# Recognition of a Bacillaceae acylphosphatase by an antibody Fv

The target, an acylphosphatase from Bacillaceae: MKYVRIHVRGRVQGVGFRFFTQQLAMEHHVFGWVRNEDDGSVLIEATADDQDMKNFITQIKQGPSRFAKVQEADVTKLKGDPGFTSFGIKG

The starting antibody Fv: VH: EVQLVESGGGLVQPGGSLRLSCATSGYIYGDIIFHWMRQAPGKGLEWVAGIAPGDDATSYADSVKGRFTISVDKSKNTLYLQMNSLRAEDTAVYYCARIYYRGSWYTAELNEVWGQGTLVTVSS VL: DIQMTQSPSSLSASVGDRVTITCRASQDIGFSLNWYQQKPGKAPKLLIYYASNLQSGVPSRFSGSGSGTDYTLTISSLQPEDFATYYCQQFKSDADTFGAGTKVEIK

A model of the two together, with the target as the first chain:
């Protein structure tokens, strides 16, 4: 089980990126949440098995469309088990 | 239900200009993308242009780049397509479409609505 | 650009038949694919988004599957109102592209 924080920068607010992230998480059995930040970035906390997490991060970096352009995705490994059981949009 | 109504179509000579309008009754806040699509008589669908109103990011099909401009007037809830240097191959029914993305902790929702279309005929 | 190859270009089927329409992308588009229905004289209507999700108000006889490069739209039991042209659309790349369409005729 991997537990990570992903801080996504680029043209990622107002363009359906959080919806894409939630759909992608469901397809890859990723649990956690995604949120818009006041500085225009998007923050993700996620848990998944190793391969599912790798696939999820790869797809996040690619983005869903021309309007959701990911310029930077900083991944930080976190310790512990947050106990996520679904993937939600937090704000 | 959100409704989109296109207007501004008509007959125009090659080299001419035309502005299409798409009035929307729905939100232009949040995660929204607008598109123009077209369909030549008896042919398939073609994407023309898209806009994300939040930061006015735009994108265009290669066939119209430099000739067409997509824009949104948020105060009028209206999407526009300015078409310049029109060619015979631009003859089509033009549709506007709105995609609204909504999700919450337990649900994800996509709402996509198309207008009825407006005919543009480019002919001598 | 990503090309979408749609098959067949047309088909005829009877009410109650299972109908399958396919799209192949020229490169990996993941799940970034929609299916549309268009009836004569009408605007297209979204059926399936993100490859497999049924849009609200669409009958459950429609389903979508696939990922990567190969995608399928299935109508489990064809109804008279399903006479239409069906299009796939990818939205992964810098420009959206549609398949050429599949015309479904009811016999």
């Amino acid at each position: 089980m991997k537990y990570v924080r992903i801080h996504v920068r680029g043209r990622v607010q107002g363009v359906g990126f959080r919806f894409f992230t939630q759909q992608l998480a469901m397809e890859h059995h990723v649990f956690g949440w995604v949120r818009n930040e006041d500085d225009g970035s998007v923050l993700i906390e996620a848990t998944a098995d190793d391969q599912d997490m790798k696939n999820f991060i790869t797809q996040i970096k690619q983005g869903p469309s021309r309007f959701a352009k990911v310029q930077e995705a900083d991944v930080t490994k976190l310790k512990g088990d947050p106990g996520f059981t679904s993937f939600g949009i937090k704000g | 239900e959100v409704q989109l109504v296109e207007s501004g179509g008509g007959l125009v000579q090659p080299g001419g200009s035309l502005r299409l309008s798409c009035a929307t009754s729905g939100y232009i806040y949040g995660d929204i993308i607008f598109h123009w699509m077209r369909q030549a008589p008896g042919k398939g669908l073609e994407w023309v242009a898209g806009i994300a109103p939040g930061d006015d990011a735009t994108s265009y099909a290669d066939s119209v780049k430099g000739r067409f401009t997509i824009s949104v007037d948020k105060s009028k809830n209206t999407l526009y397509l300015q078409m310049n240097s029109l060619r015979a191959e631009d003859t089509a029914v033009y549709y506007c479409a709105r995609i609204y993305y909504r999700g919450s902790w337990y649900t994800a929702e996509l709402n996509e609505v198309w207008g009825q279309g407006t005919l543009v005929t480019v002919s001598s | 650009d990503i090309q979408m190859t749609q098959s067949p270009s047309s088909l005829s089927a009877s009410v109650g038949d299972r109908v399958t329409i396919t799209c192949r992308a020229s490169q990996d588009i993941g799940f970034s694919l929609n299916w549309y229905q268009q009836k004569p004289g009408k605007a297209p209507k979204l059926l399936i988004y993100y490859a497999s999700n049924l849009q609200s108000g669409v009958p459950s006889r429609f389903s979508g599957s696939g990922s990567g490069t190969d995608y399928t739209l299935t109508i489990s039991s064809l109804q008279p109102e399903d006479f239409a042209t069906y299009y796939c659309q990818q939205f992964k790349s810098d420009a959206d592209t549609f398949g050429a369409g599949t015309k479904v005729e009811i016999k």

Heavy- and light-chain residues carry the prefixes H: and L:, and target residues carry none. Numbering is sequential along each chain. All structures and effects on binding are computed estimates, presumably reasonable but not measured.

The site spans two target loops, a helix and neighboring strands. The heavy chain meets the Gly14–Val15–Gly16 loop, nearby Arg11 and Arg18, and a patch around Trp33 and Gly88. Both chains share the helix bearing Phe19 and Glu27 and the loop bearing Arg66 and Phe67. Each mutant is made from, and compared with, the best design so far, called the parent.

## The light-chain loops

The L:A95V mutant is predicted to leave binding where it is. In CDR-L3, L:Ala95 only grazes Arg66, and the larger valine finds no lasting partner. A new hydrogen bond from L:Lys92 to the Gly63 backbone brings no evident benefit, and the parent is kept.

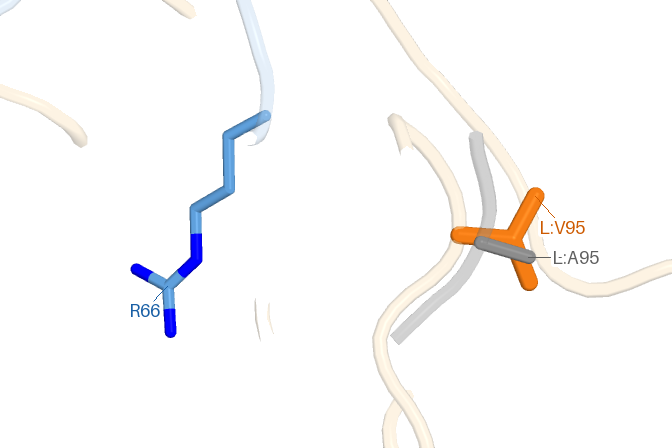
L:A95V beside Arg66, with the old side chain gray, the new one orange and the target blue. Here and below, any dashes link polar atoms that lie close in one sampled model; a bond that most other predictions lack is treated as absent in the text.

L:F31I is predicted to enhance affinity, and this mutant becomes the parent. The CDR-L1 phenylalanine rests against Glu27 alone, whereas isoleucine also reaches Phe20, Gln23 and Leu24. In this setting a branched aliphatic group may fit the helix better than a flat ring. The benefit could also be indirect, since CDR-L3 gains hydrogen bonds to the backbone of Gly63 and Arg66.

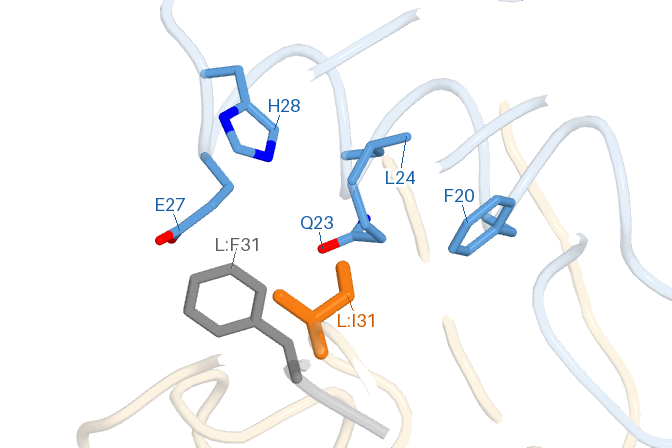
L:F31I with Phe20, Gln23, Leu24, Glu27 and His28.

## The heavy-chain loops and their neighbors

With H:F34L, the Fv is expected to bind more loosely, so the replacement is dropped. Neither side chain at this CDR-H1 position keeps contact with the target, yet H:Asp31 loses its hydrogen bond to the Gly16 backbone. The phenylalanine may support the loop from within, at least in this parent.

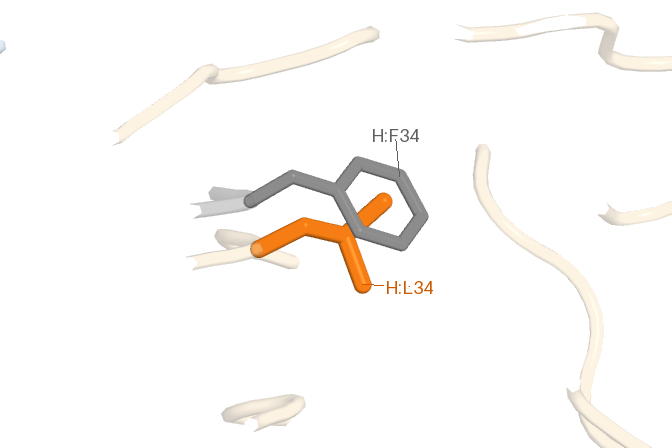
H:F34L, with no target residue near enough to draw.

The H:A57E/H:W105S change hurts predicted binding and is discarded. In CDR-H2, glutamate adds a salt bridge with Arg11 and contact with Phe67. In CDR-H3, however, the broad indole that lies on Trp33, Gly88 and Lys90 gives way to a serine that merely skims the surface, and CDR-L3 loses backbone hydrogen bonds to Arg66. Lost packing plausibly outweighs the new charge pairing, although the two replacements cannot be judged separately.

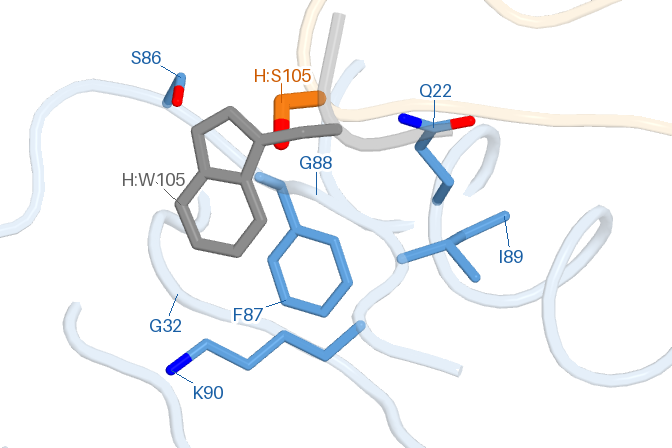
H:W105S with Gln22, Gly32 and the stretch from Ser86 to Lys90.

With H:Y101N/L:S32A, the modelled Fv holds the target far less firmly, and the parent stands. H:Tyr101 in CDR-H3 spans Gly16 and Phe19, while the shorter asparagine reaches only Phe19. In CDR-L1, alanine lacks the hydroxyl with which L:Ser32 bonds to the Pro64 backbone. CDR-H1 also loses contacts along Gly14 to Gly16. Weakening the hold on both target loops at once may explain the size of the loss.

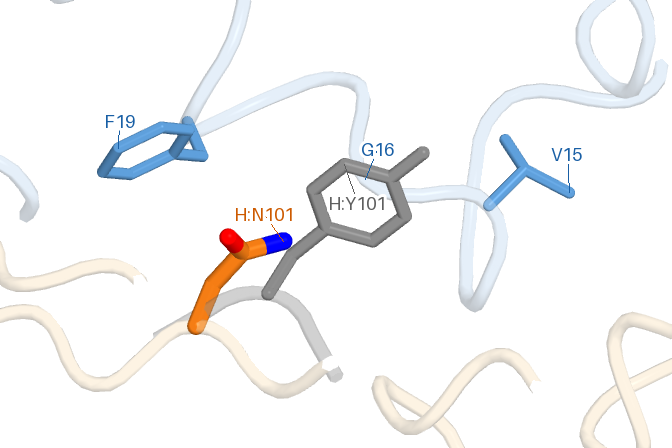
H:Y101N with Val15, Gly16 and Phe19.

For the H:G54S/H:D55V mutant, predicted binding improves, and both CDR-H2 replacements are carried forward. Serine rests against Gly14, where glycine has no stable contact. Valine gives up the aspartate's salt bridge with Arg11 but still lies against that residue and adds Val15. H:Asp31 also gains hydrogen bonds to the Gly14 and Val15 backbone. Close fit seems to matter more here than charge pairing, though the credit belongs to the pair.

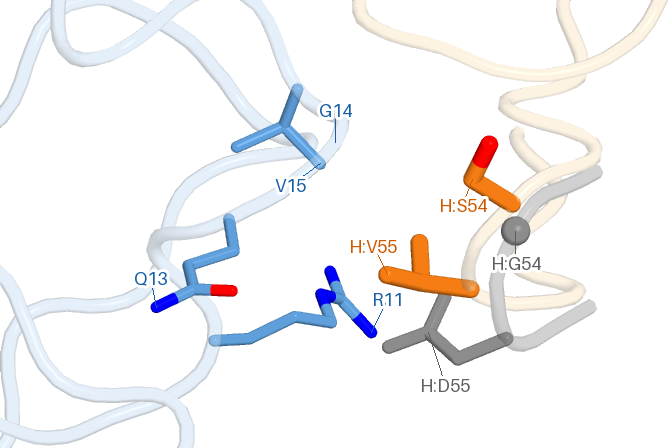
H:G54S/H:D55V with Arg11, Gln13, Gly14 and Val15.

With H:D31E/H:R102S, computed binding goes down, and neither replacement is kept. Glutamate preserves the salt bridge with Arg18 and the hydrogen bonds to the Val15 and Gly16 backbone, but loses the bond to Gly14. Its extra methylene may seat the carboxylate less precisely. H:Arg102 in CDR-H3 only brushes Phe19 and serine makes no lasting contact, but a contribution from that replacement cannot be excluded.

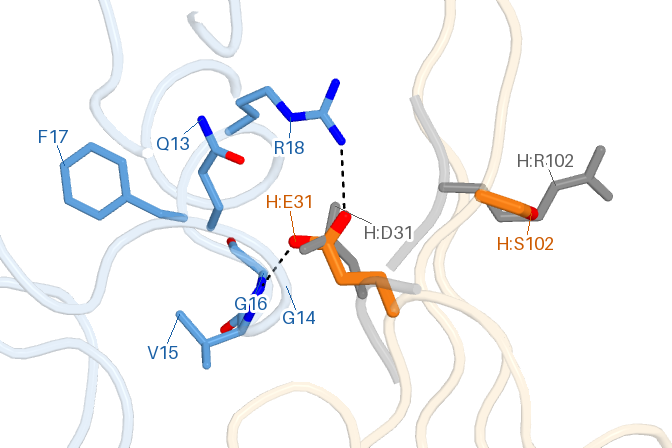
H:D31E/H:R102S with the target segment from Gln13 to Arg18.

## Around Phe67 and the Phe19 helix

H:G50M/H:E109R is predicted to reduce affinity, leaving the parent in place. Methionine presses against Arg66 and Phe67, where the CDR-H2 glycine hardly reaches Phe67, and H:Asp31 loses its bond to the Val15 backbone. Position H:109 in CDR-H3 stays at the fringe of Phe19 despite its reversed charge. Either the bulk or the charge could be responsible, and added contact need not mean a better fit.

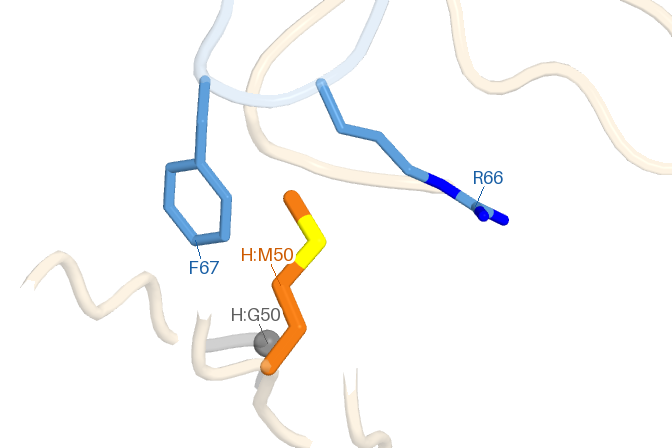
H:G50M with Arg66 and Phe67.

The H:A57V mutant is expected to bind much like the parent and is not adopted. Alanine in this parent touches Phe67, and valine extends to Arg11 as well. H:His35 gains contact with Phe67 and H:Ser59 a hydrogen bond to Arg66. The site evidently has room for a branched side chain, but filling it is not enough on its own.

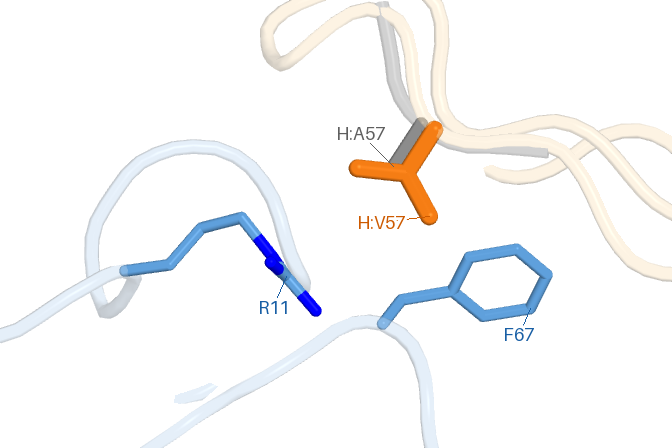
H:A57V with Arg11 and Phe67.

The H:E109Q/L:I31F change is neutral for predicted binding, and the parent is retained. Glutamine, like glutamate, scarcely meets Phe19. Restoring phenylalanine at L:31 gives up Phe20, Gln23 and Leu24, leaving only Glu27. The contacts do not explain why this costs nothing; the earlier advantage of isoleucine may depend on the surrounding sequence.

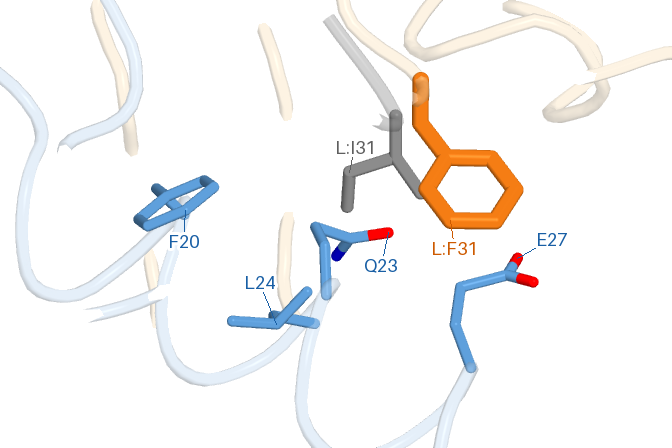
L:I31F with Phe20, Gln23, Leu24 and Glu27.

With H:A57V/L:S93G, the Fv is predicted to hold the target more firmly, and this mutant becomes the parent. Valine again spans Arg11 and Phe67, with the same gains at H:His35 and H:Ser59. Because H:A57V alone is neutral in the same background, the difference points to L:S93G, acting alone or with the valine. Serine and glycine both bond to Arg66 through their backbone, so the contacts offer no clear reason. Glycine may let CDR-L3 adopt its bound shape with less strain.

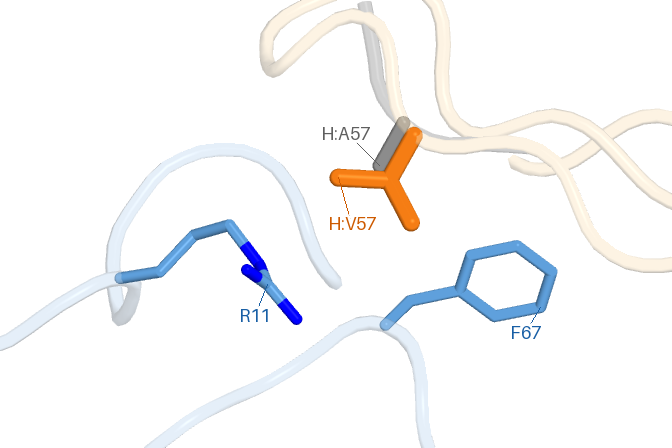
The H:A57V replacement of this pair, with Arg11 and Phe67.

For H:I32A/L:Y49L, modelled binding deteriorates, and the pair is set aside. The framework residue L:Tyr49 lies against Phe19, an aromatic contact that leucine does not maintain. In CDR-H1, alanine loses the isoleucine's faint touch on Gly14. Hydrogen bonds from H:Asp31 to Val15 and from H:Ser104 to Ile89 also disappear. Both thinner cover on Phe19 and a less well supported CDR-H1 are plausible causes.

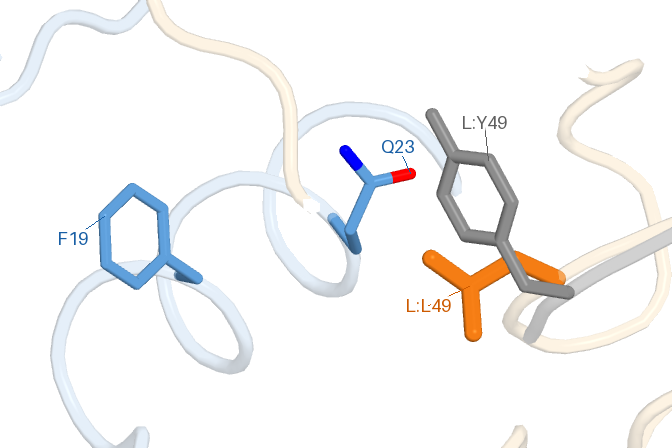
L:Y49L with Phe19 and Gln23.

With H:A108P/L:I31F, predicted binding stays put, as does the parent. Proline in CDR-H3 keeps the alanine's contact with Phe19 and adds Gln22 and Met26, while phenylalanine at L:31 surrenders Gln23 and Leu24. A gain and a loss along the same helix may cancel. Since L:I31F also appears in an earlier neutral pair, both effects may instead be small.

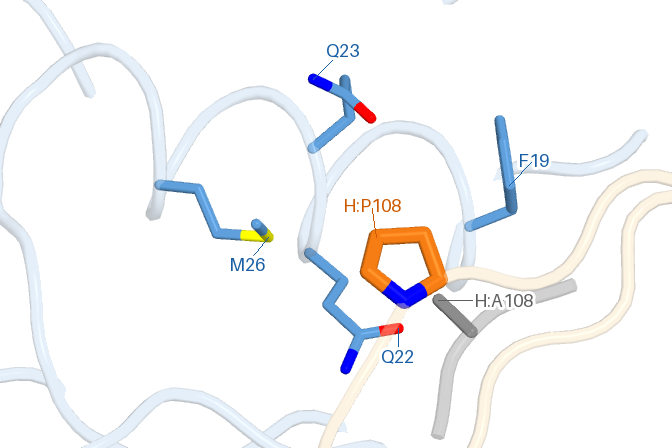
H:A108P with Phe19, Gln22, Gln23 and Met26.

## The Gly14 loop and the surrounding surface

H:D31L is predicted to reduce affinity sharply and is rejected. The CDR-H1 aspartate bonds to the backbone of Gly14, Val15 and Gly16 while pairing with Arg18. Backbone amides beside an arginine form a classic site for an anion, and leucine offers neither charge nor a side-chain acceptor. The mutant cannot be placed reliably on the target, so its contacts are unknown, but this single replacement suggests that the carboxylate is an anchor.

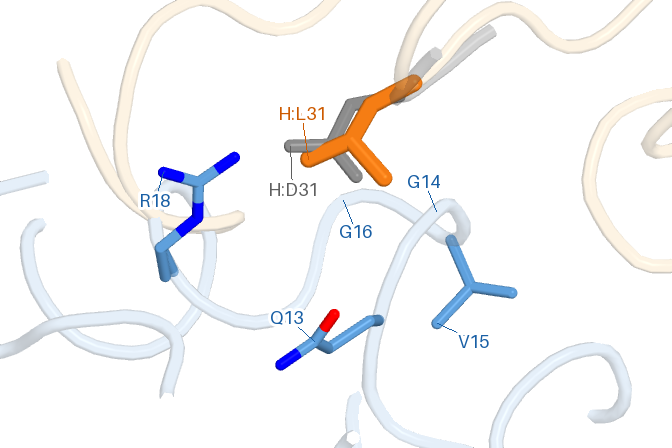
H:D31L laid onto the parent's pose, with Gln13, Gly14, Val15, Gly16 and Arg18.

The H:R102W mutant is expected to bind about as tightly as the parent, which is kept. Tryptophan, like arginine, only brushes Phe19, so its large ring apparently finds little to cover. H:Asp31 loses its bonds to Gly14 and Val15 but retains Gly16 and Arg18, suggesting that part of its network can loosen without penalty.

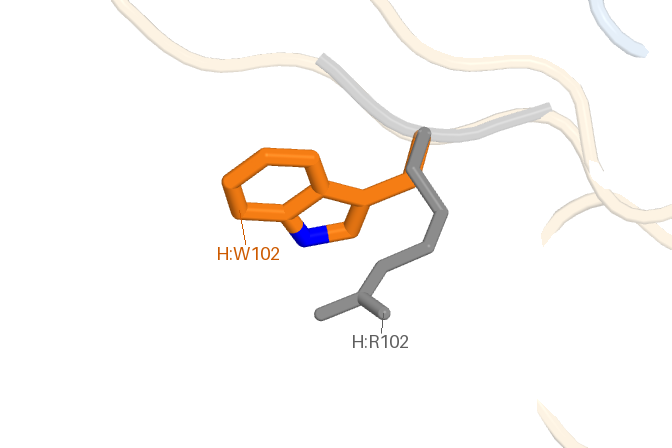
H:R102W, with no target residue close enough to be shown.

The H:S54A/H:E109Q change is computed to be neutral and is not carried forward. Alanine sits against Gly14 as serine does, which suggests that the hydroxyl is dispensable, and H:109 remains marginal to Phe19. H:Asp31 again gives up its bonds to Gly14 and Val15 at no apparent cost.

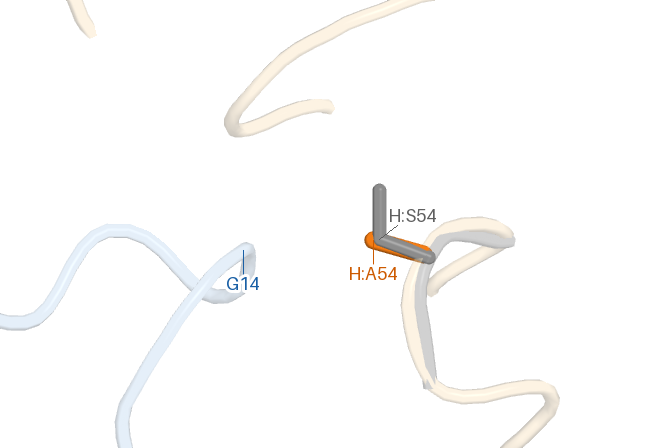
H:S54A beside Gly14.

With H:D31Q/H:G50W, the Fv is predicted to hold the target far less firmly, and the parent remains. No dependable bound arrangement emerges, so any explanation rests on the parent's contacts. Glutamine can form hydrogen bonds but lacks the charge that pairs with Arg18, and tryptophan puts a large ring where glycine sits near Phe67. Either could disrupt the interface.

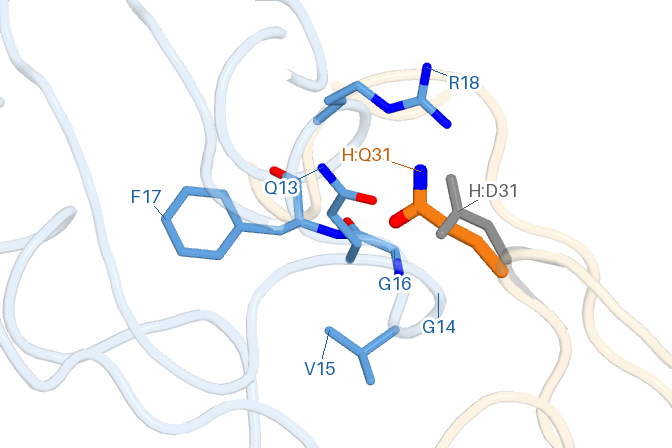
H:D31Q laid onto the parent's pose, with the target segment from Gln13 to Arg18.

For H:F34L/L:A95V, predicted binding is essentially unchanged, and the pair is not adopted. Position H:34 stays clear of the target, valine grazes Arg66 as alanine does, and H:His35 loses contact with Phe67. Unlike in the earlier H:F34L mutant, the bond from H:Asp31 to Gly16 survives, which may be why leucine is tolerated here.

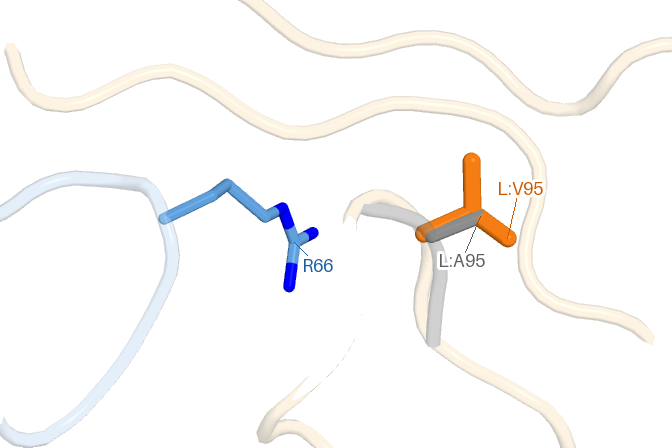
L:A95V beside Arg66.

## The whole interface

The best design overall: VH: EVQLVESGGGLVQPGGSLRLSCATSGYIYGDIIFHWMRQAPGKGLEWVAGIAPSVDVTSYADSVKGRFTISVDKSKNTLYLQMNSLRAEDTAVYYCARIYYRGSWYTAELNEVWGQGTLVTVSS VL: DIQMTQSPSSLSASVGDRVTITCRASQDIGISLNWYQQKPGKAPKLLIYYASNLQSGVPSRFSGSGSGTDYTLTISSLQPEDFATYYCQQFKGDADTFGAGTKVEIK

It carries H:G54S/H:D55V/H:A57V and L:F31I/L:S93G. Its interface is modelled with confidence, and it is predicted to bind far better than the starting Fv.

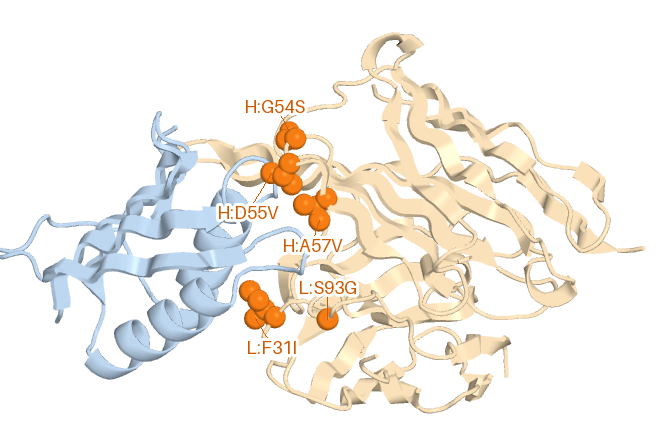
The final complex, with the target pale blue, the Fv pale orange and the side chains that differ from the start as orange spheres.

The predictions favor, most clearly, an aspartate at H:31, facing the Gly14 to Gly16 backbone and Arg18. Nearby they favor a small side chain at H:54 together with valine at H:55, against Arg11 and Val15. Around Arg66 and Phe67, they favor valine at H:57 combined with glycine at L:93, while H:Ser59 and L:Asp96 give Arg66 polar partners.

Along the helix, the preferred design surrounds Phe19 with the aromatic rings of H:Tyr101, L:Tyr49 and L:Tyr50, and places isoleucine at L:31, although phenylalanine there is tolerated in some combinations. It also keeps H:Trp105 on the Trp33 patch and the L:Ser32 hydroxyl at Pro64. The case for H:Tyr101, H:Trp105, L:Tyr49 and L:Ser32 rests on paired replacements, and L:Tyr50 is untested.

The predictions argue against removing the charge at H:31 and, less directly, against lengthening that side chain, shrinking the contacting aromatics, or combining bulk at H:50 with a positive charge at H:109. Larger side chains at the peripheral positions H:102 and L:95 bring no expected gain.